Q: The target is a DUF4318 domain-containing protein from Eubacteriales, possibly a single domain of it: MARKISAMRAEEKLGGFATAKKHITVQYNERERSVDNLLSLIRRDAIENHGITDDDITEVNVYIKPEENAVYYVINNKVQGQIEF

The starting binder is a nanobody: QVQLQESGGGLVQPGGSLRLSCAASGFTSKINAYGWFRQAPGKEREFVAASLLLIGITNYADSVKGRFTISTDNAKNTVYLQMNSLNSGDTAVYYCAALTKFRGSLDDPENYAYWGQGTQVTVSS

Predicted complex (target, then binder):
Amino acid sequence: MARKISAMRAEEKLGGFATAKKHITVQYNERERSVDNLLSLIRRDAIENHGITDDDITEVNVYIKPEENAVYYVINNKVQGQIEF
Amino acid sequence: QVQLQESGGGLVQPGGSLRLSCAASGFTSKINAYGWFRQAPGKEREFVAASLLLIGITNYADSVKGRFTISTDNAKNTVYLQMNSLNSGDTAVYYCAALTKFRGSLDDPENYAYWGQGTQVTVSS
Repeated sequence: MARKISAMRAEEKLGGFATAKKHITVQYNERERSVDNLLSLIRRDAIENHGITDDDITEVNVYIKPEENAVYYVINNKVQGQIEF
Repeated sequence: QVQLQESGGGLVQPGGSLRLSCAASGFTSKINAYGWFRQAPGKEREFVAASLLLIGITNYADSVKGRFTISTDNAKNTVYLQMNSLNSGDTAVYYCAALTKFRGSLDDPENYAYWGQGTQVTVSS
């Protein structure tokens, strides 16, 4: 009985940096890009242009290079792609 | 003229080790990735390992994972393949390959525009 109440209170107070919603914005030369939007575009590009099945994605590496007008990505340490910044 | 030159192949006993080297020269575009491929007699060329230089990513075929290590010395434009715990299934001609574009799967030989001549690795039976 006491453990149930403690679990409920811990769940209600579950905060912290690791679980917080994070919104990342990249600004460069008066241009602005949301990382959430970039990730959505990366997912679409990987599925549509590289034959990736969404459920098979286990790791995405992203490298943002605004000076090259490019965002580079690698799916599962194997499939390379890029989108426009 | 672009060249990839492998070295370090040879005859080795089962359980032994070899280190292959591949020196790249003559490239006018930046090398984006190195790959190692191998081909045994009567078989298709198969992926072994790749190193994506821009972001330090490595990838290995399942059959060599944990036994082989790809590494690079970018100051020397050289890629290496350390091969440990060798067995007879590793007997093949090993090819170094390079690509200069950031595109496509690292394990697909069709994405590599540049190839070495190959070096023979033979694991004694």

Where do they meet?

A: Mostly on target strands, at Asn61 to Tyr63, Lys65, Tyr72 to Val74 and Lys78 to Gln82, along with Asn76 and Asn77 in a loop and the helical Asn49 and His50. Numbering is sequential along each chain, not by an antibody scheme. Every structure here, and every gain, loss or tie, is a computed estimate rather than a measurement. Each step makes replacements in the template, the best binder so far.

Q: What does p.Phe102Leu/p.Ser105Ala do in CDR3?

A: Phe102 lies against the target's Tyr72, Val74, Gln80 and Gly81, while Ser105 grazes its Lys78 and Val79. The pair scores below the template. Leu102 touches only target Gln82, and Ala105 takes up a contact with target Lys78 as the binder's Leu106 stops packing there. Leucine may cover this patch less well than a flat ring.

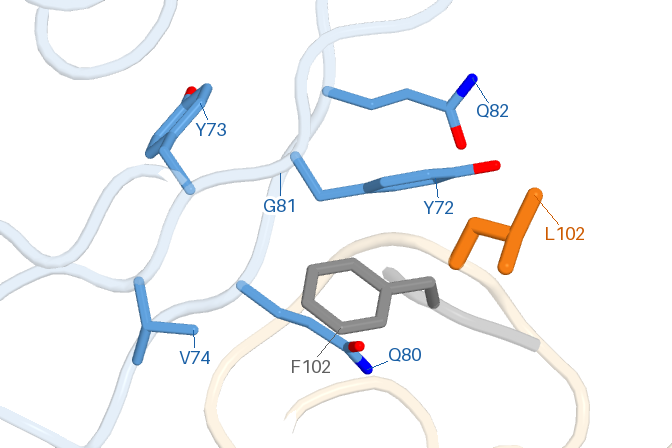
The p.Phe102Leu replacement near target Tyr72, Val74 and Gln80 to Gln82, with the old side chain gray, the new one orange and target residues blue. These views use one predicted model apiece and draw its polar contacts as dashes; the text follows the consensus of the predictions, so the two can differ.

Q: And p.Leu54Met/p.Leu106Glu?

A: Leu54 in CDR2 rests on target Tyr72. Leu106 in CDR3 rests on target Lys78 and Gln80, and pairs backbone to backbone with Lys78. This variant scores far below the template, with no reliable placement on the target. A charge may be unwelcome where Leu106 packs, though the two changes cannot be separated.

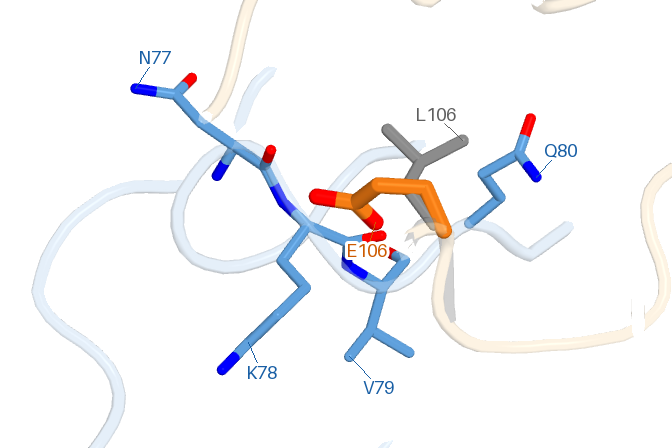
The p.Leu106Glu replacement, laid onto the earlier pose, beside target Asn77 to Gln80.

Q: What about p.Arg103Trp?

A: Arg103 in CDR3 only brushes target Gln80. The variant outperforms the template in silico and takes its place. Trp103 leans on target His50 and hydrogen-bonds to it, so the likely gain is that a nearly idle position now engages the helix.

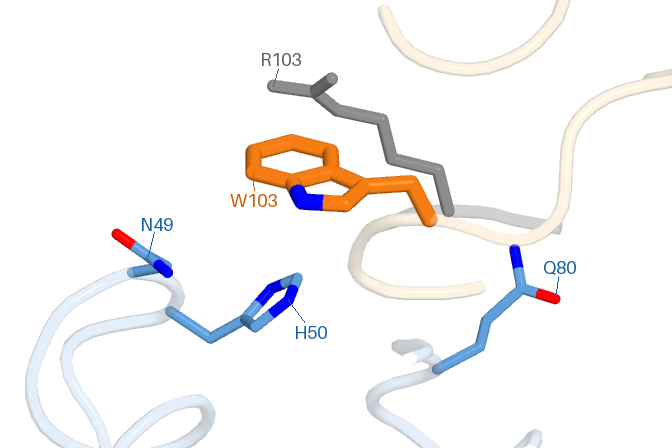
The p.Arg103Trp replacement with target Asn49, His50 and Gln80.

Q: How does p.Gly104Asn fare next door?

A: Gly104 makes a backbone-to-backbone hydrogen bond with target Gln80. Asparagine scores far below the template and leaves the complex uncertain. There may be no room for a side chain, or the loop may need backbone angles that glycine adopts most easily.

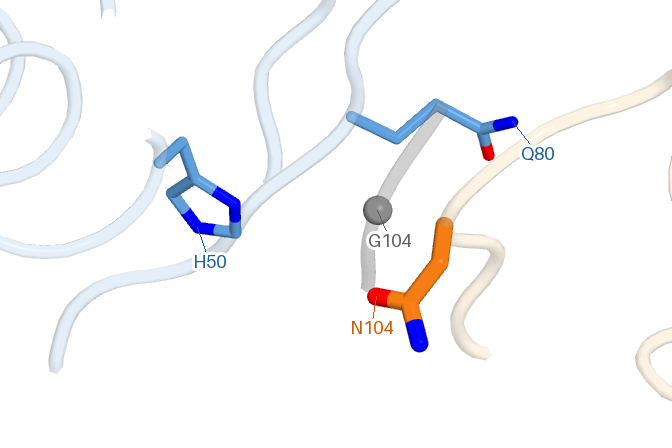
The p.Gly104Asn replacement with target His50 and Gln80.

Q: And p.Ser105Asp?

A: Ser105 has just its light touch on target Lys78 and Val79. The variant underperforms badly in silico, and no dependable pose emerges. An acid near a lysine looks attractive, and serine's few contacts do not explain the drop.

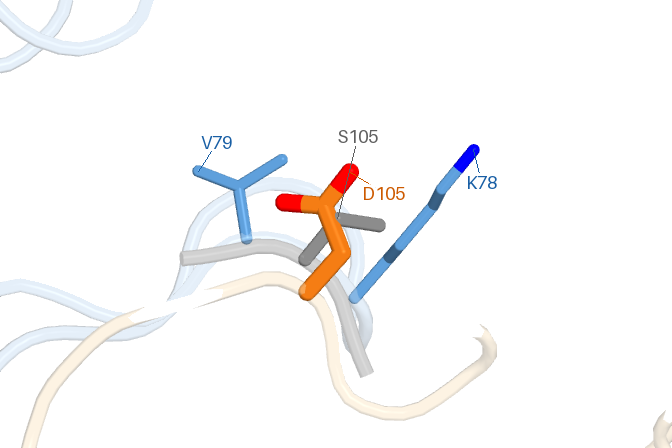
The p.Ser105Asp replacement beside target Lys78 and Val79.

Q: What comes of p.Leu52Val/p.Gly104Tyr?

A: Leu52 in CDR2 sits against target Gln80, the residue Gly104 bonds to. The pair scores far below the template and finds no convincing fit. Losing glycine could suffice, given the asparagine result, so little can be said about valine.

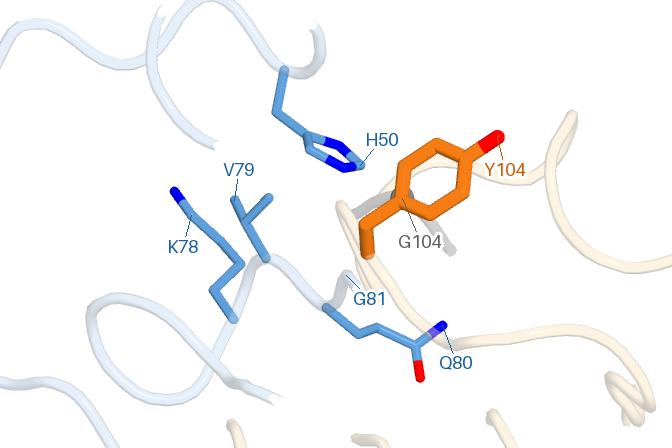
The p.Gly104Tyr replacement, laid onto the earlier pose, with target His50 and Lys78 to Gly81.

Q: How about p.Asn32Ser/p.Phe102Leu?

A: Asn32 in CDR1 hydrogen-bonds to target Gln80. Phe102 covers its usual patch and, in this template, bonds through its backbone to target Gln82. In silico the variant underperforms by a wide margin, with no trustworthy pose. Serine may be too short to reach Gln80, compounding the loss of the ring.

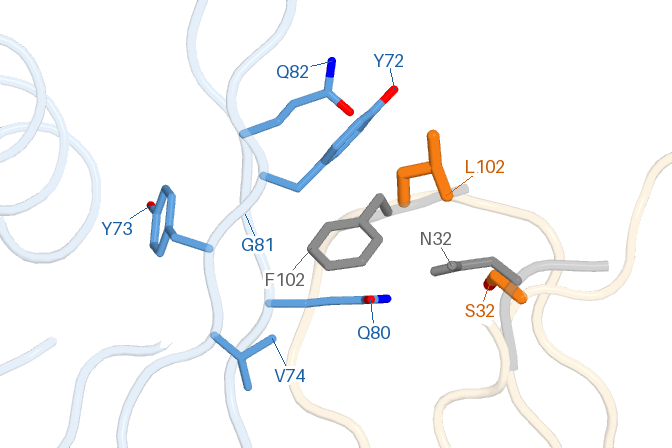
The p.Asn32Ser/p.Phe102Leu replacements with target Tyr72 to Val74 and Gln80 to Gln82.

Q: What happens with p.Asn32Tyr/p.Ser105Phe?

A: These replace the same hydrogen bond to target Gln80 and the glancing serine. The result scores below the template. Phe105 settles against target Lys78 and Val79, but Tyr32 merely skims target Tyr72. The added packing perhaps fails to repay the lost bond.

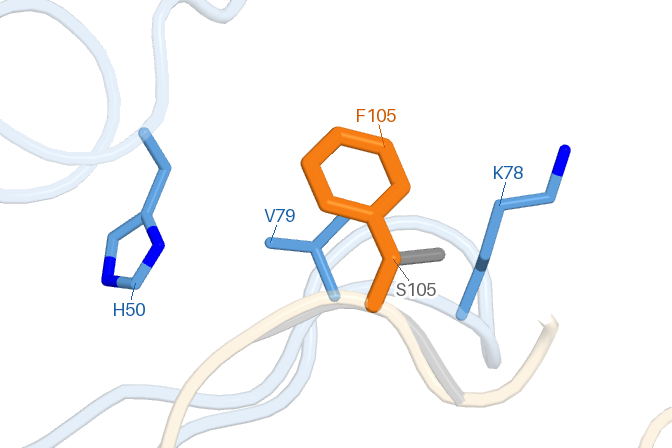
The p.Ser105Phe replacement with target His50, Lys78 and Val79.

Q: And p.Leu52Ile/p.Phe102Ile?

A: Both original residues lie against target Gln80, with Phe102 spanning its neighbours too. The two isoleucines score far below the template. Ile52 adds target Val74, but Ile102 touches only target Tyr72 and Gln82. The binder also loses Leu54's contact with Tyr72 and Trp103's bond to His50, suggesting a shift across the interface.

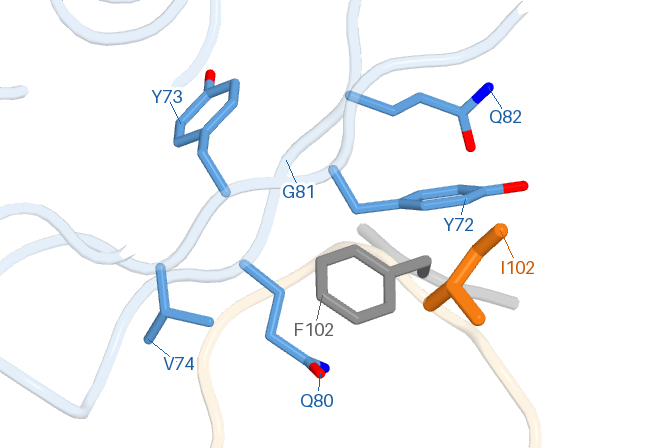
The p.Phe102Ile replacement with target Tyr72 to Val74 and Gln80 to Gln82.

Q: What does p.Leu54Met/p.Ile55Phe do in CDR2?

A: In this template Leu54 touches target Tyr63 and Tyr72, and Ile55 touches target Tyr63 and Val74. The pair scores above the template and is carried forward. Met54 keeps both tyrosines, while Phe55 extends to target Asn61 and Val62 as well. Broader coverage of the strands is a plausible reason, though neither change is tested alone. Methionine's tolerance here also points to Glu106 as the earlier problem.

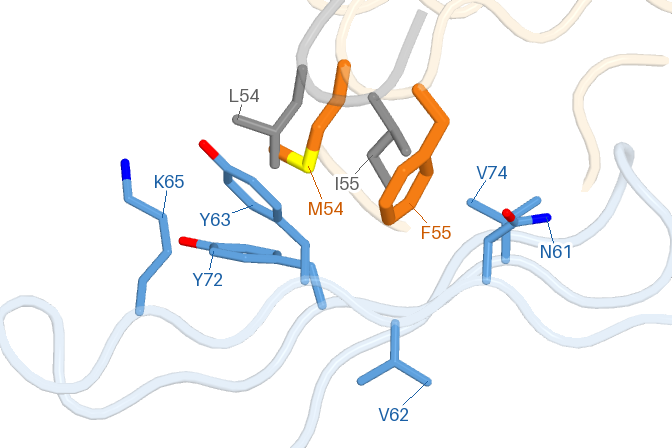
The p.Leu54Met/p.Ile55Phe replacements with target Asn61 to Tyr63, Lys65, Tyr72 and Val74.

Q: What about p.Ile57Arg?

A: Ile57 in CDR2 nestles among target Asn61, Val74 and Asn77. Arginine underperforms the template in silico. It forms a salt bridge with target Glu59 and hydrogen bonds to target Asn61 and Tyr63, but leaves Val74 and Asn77, and the binder's Leu52 comes off Gln80. Polar bonds that compete with water may be worth less than the snug packing they replace.

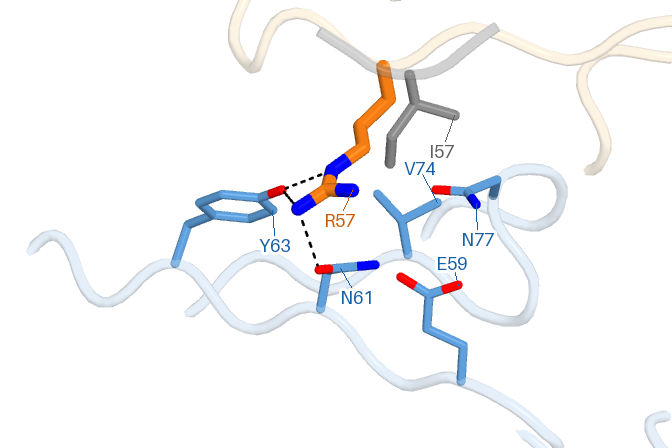
The p.Ile57Arg replacement with target Glu59, Asn61, Tyr63, Val74 and Asn77.

Q: How does p.Asn59Tyr/p.Trp103Tyr compare?

A: Asn59 in CDR2 bonds to the backbone of target Asn77, and Trp103 holds target His50. The variant scores about level with the template, which stays. Tyr59 packs against target Asn77 and Lys78, while Tyr103 keeps a contact with His50 and bonds to the backbone of target Asn49. These may be even trades, or a gain and a loss that cancel.

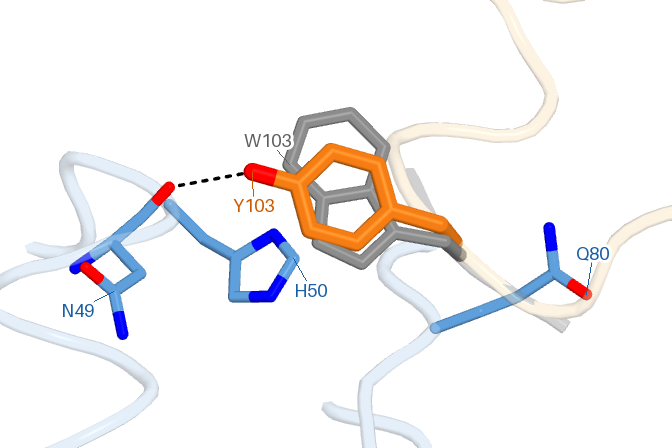
The p.Trp103Tyr replacement with target Asn49, His50 and Gln80.

Q: And p.Leu52Arg/p.Leu99Tyr?

A: Leu52 now touches target Val74 and Gln80, and Leu99 in CDR3 just reaches Gln80. The pair scores far below the template, with no credible docked arrangement. Two large side chains, one charged, may overcrowd the space around Gln80.

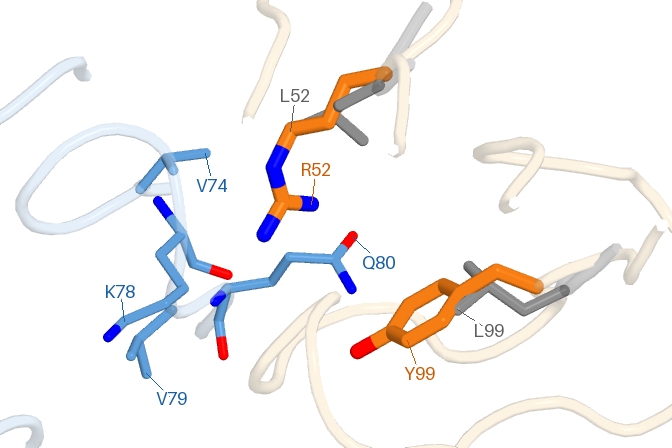
The p.Leu52Arg/p.Leu99Tyr replacements, laid onto the earlier pose, with target Val74 and Lys78 to Gln80.

Q: What about p.Leu52Asn/p.Leu99Gln at the same positions?

A: The same leucines go, with their nonpolar contacts around target Gln80. This pair outperforms the template in silico and becomes the new one. Asn52 and Gln99 both hydrogen-bond to Gln80. The binder's Phe55 gains target Tyr73, while Phe102 gives up target Val74. Neutral amides probably satisfy the glutamine's polar end without crowding it, though the credit belongs to the pair.

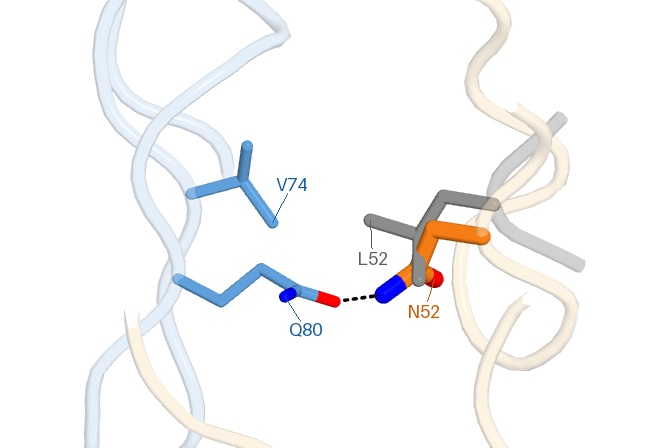
The p.Leu52Asn replacement with target Val74 and Gln80.

Q: What does p.Asn32Thr/p.Leu106Tyr do?

A: Asn32 bonds to target Gln80, and Leu106 lies along target Lys78 and Gln80. The variant underperforms heavily in silico. Tyr106 keeps leucine's contacts and adds target Asn77, but Thr32 makes no lasting contact, and the binder's Phe55 loses target Asn61. The missing bond to Gln80 is a likely cost, and the ring's bulk may be another.

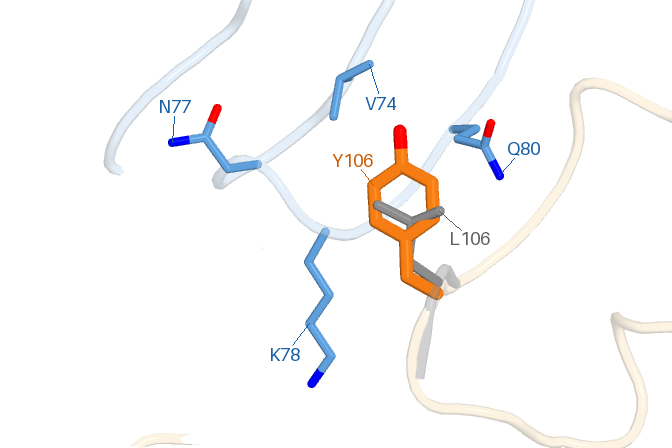
The p.Leu106Tyr replacement with target Val74, Asn77, Lys78 and Gln80.

Q: How about p.Phe102Tyr/p.Gly104Ala?

A: Phe102 now covers target Tyr72, Tyr73, Gln80 and Gly81, and Gly104 makes two backbone hydrogen bonds to Gln80. Small as the changes are, they score far below the template and yield no reliable complex. Even a methyl group may be too much at 104, although tyrosine's hydroxyl could also contribute.

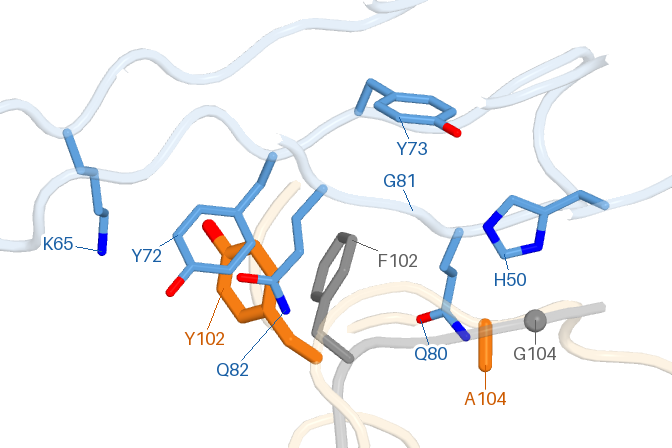
The p.Phe102Tyr/p.Gly104Ala replacements, laid onto the earlier pose, with target His50, Tyr72, Tyr73 and Gln80 to Gln82.

Q: And p.Ile57Leu/p.Leu106Phe?

A: Ile57 touches target Asn61, Val74 and Asn77, and Leu106 touches target Lys78 and Gln80. The pair scores below the template. Leu57 loses Asn61, Phe106 adds Asn77, and the binder's Thr58 gains a backbone bond to Asn77. Isoleucine's shape may fit better, but the contacts do not clearly explain the decline.

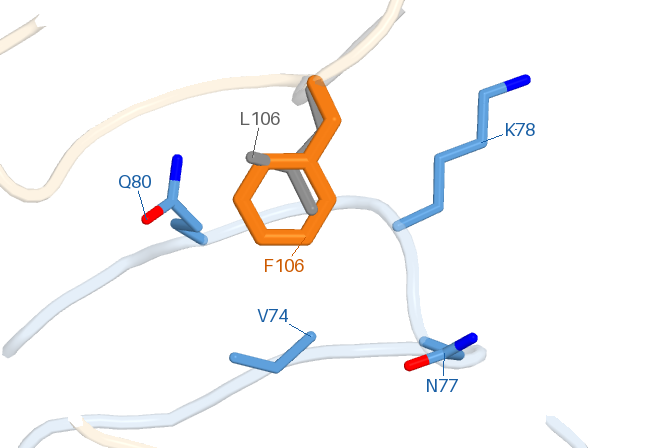
The p.Leu106Phe replacement with target Val74, Asn77, Lys78 and Gln80.

Q: What happens with p.Gly104Arg?

A: Gly104 still holds target Gln80 through its backbone. Arginine scores far below the template, and the binder's position is unresolved. Like asparagine, it is tested alone, strengthening the inference that this spot needs glycine.

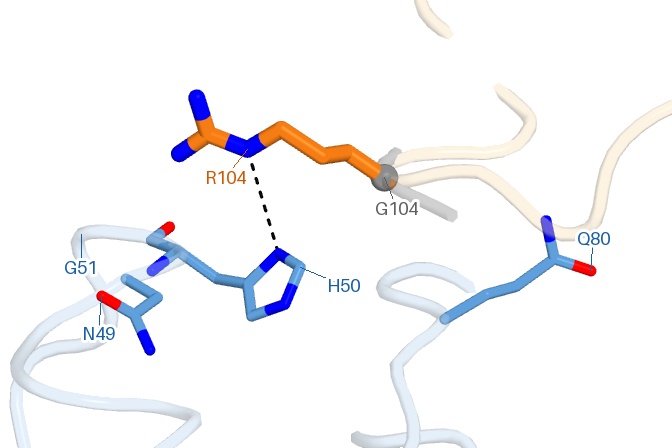
The p.Gly104Arg replacement with target Asn49 to Gly51 and Gln80.

Q: What about p.Met54Ile/p.Asp107Glu?

A: Met54 spans target Tyr63 and Tyr72, and Asp107 in CDR3 forms a salt bridge with target Lys78. In silico the pair greatly underperforms the template. Ile54 keeps only Tyr63, and Glu107 touches Lys78 without the bridge. Isoleucine may lack the reach, and the longer acid may misplace its charge.

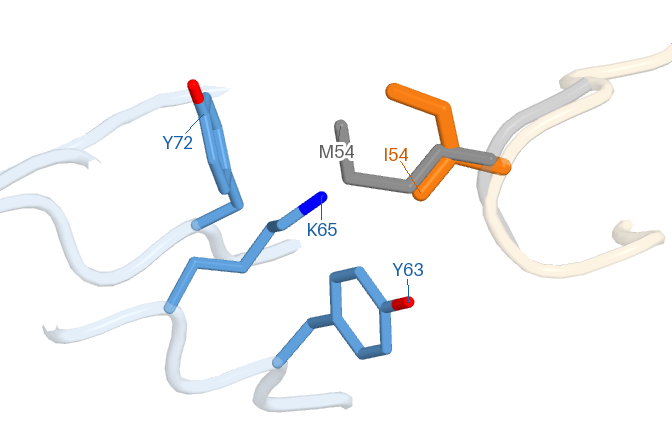
The p.Met54Ile replacement with target Tyr63, Lys65 and Tyr72.

Q: Which design comes out best?

A: The one carrying p.Leu52Asn/p.Leu54Met/p.Ile55Phe/p.Leu99Gln/p.Arg103Trp. It scores far above the start and has a confidently predicted interface: QVQLQESGGGLVQPGGSLRLSCAASGFTSKINAYGWFRQAPGKEREFVAASNLMFGITNYADSVKGRFTISTDNAKNTVYLQMNSLNSGDTAVYYCAAQTKFWGSLDDPENYAYWGQGTQVTVSS

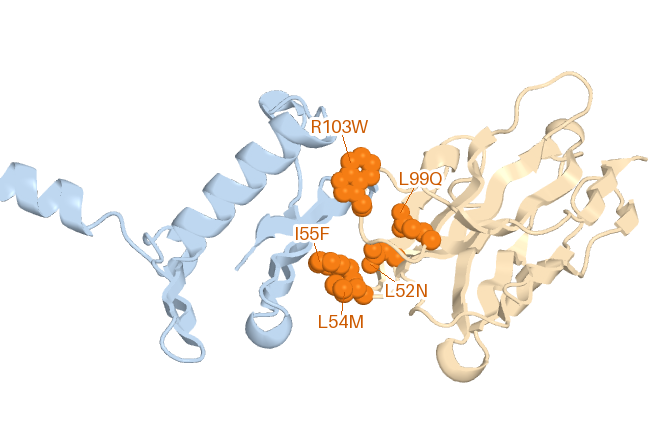
The final complex, with the target pale blue, the binder pale orange and side chains that differ from the start as orange spheres.

Q: What does this target want from a binder?

A: The predictions favor surrounding target Gln80 with neutral hydrogen-bonding partners: the binder's Asn32, Asn52 and Gln99, plus the backbone of Gly104. Over the target strands around Tyr63, Tyr72 and Val74, they favor hydrophobic coverage from Met54, Phe55, Ile57 and Phe102. Target His50 suits an aromatic at 103, tryptophan or possibly tyrosine. Target Lys78 is met by Leu106 and Asp107, and the backbone of target Asn77 by Asn59.

The predictions most clearly disfavor replacing Gly104, placing aspartate at 105 or placing arginine at 57. With less certainty, since these changes come in pairs, they argue against losing Asn32 or Phe102, putting an acid or a ring at 106, and crowding 52 and 99. Extra contacts alone do not reliably improve the modelled binding.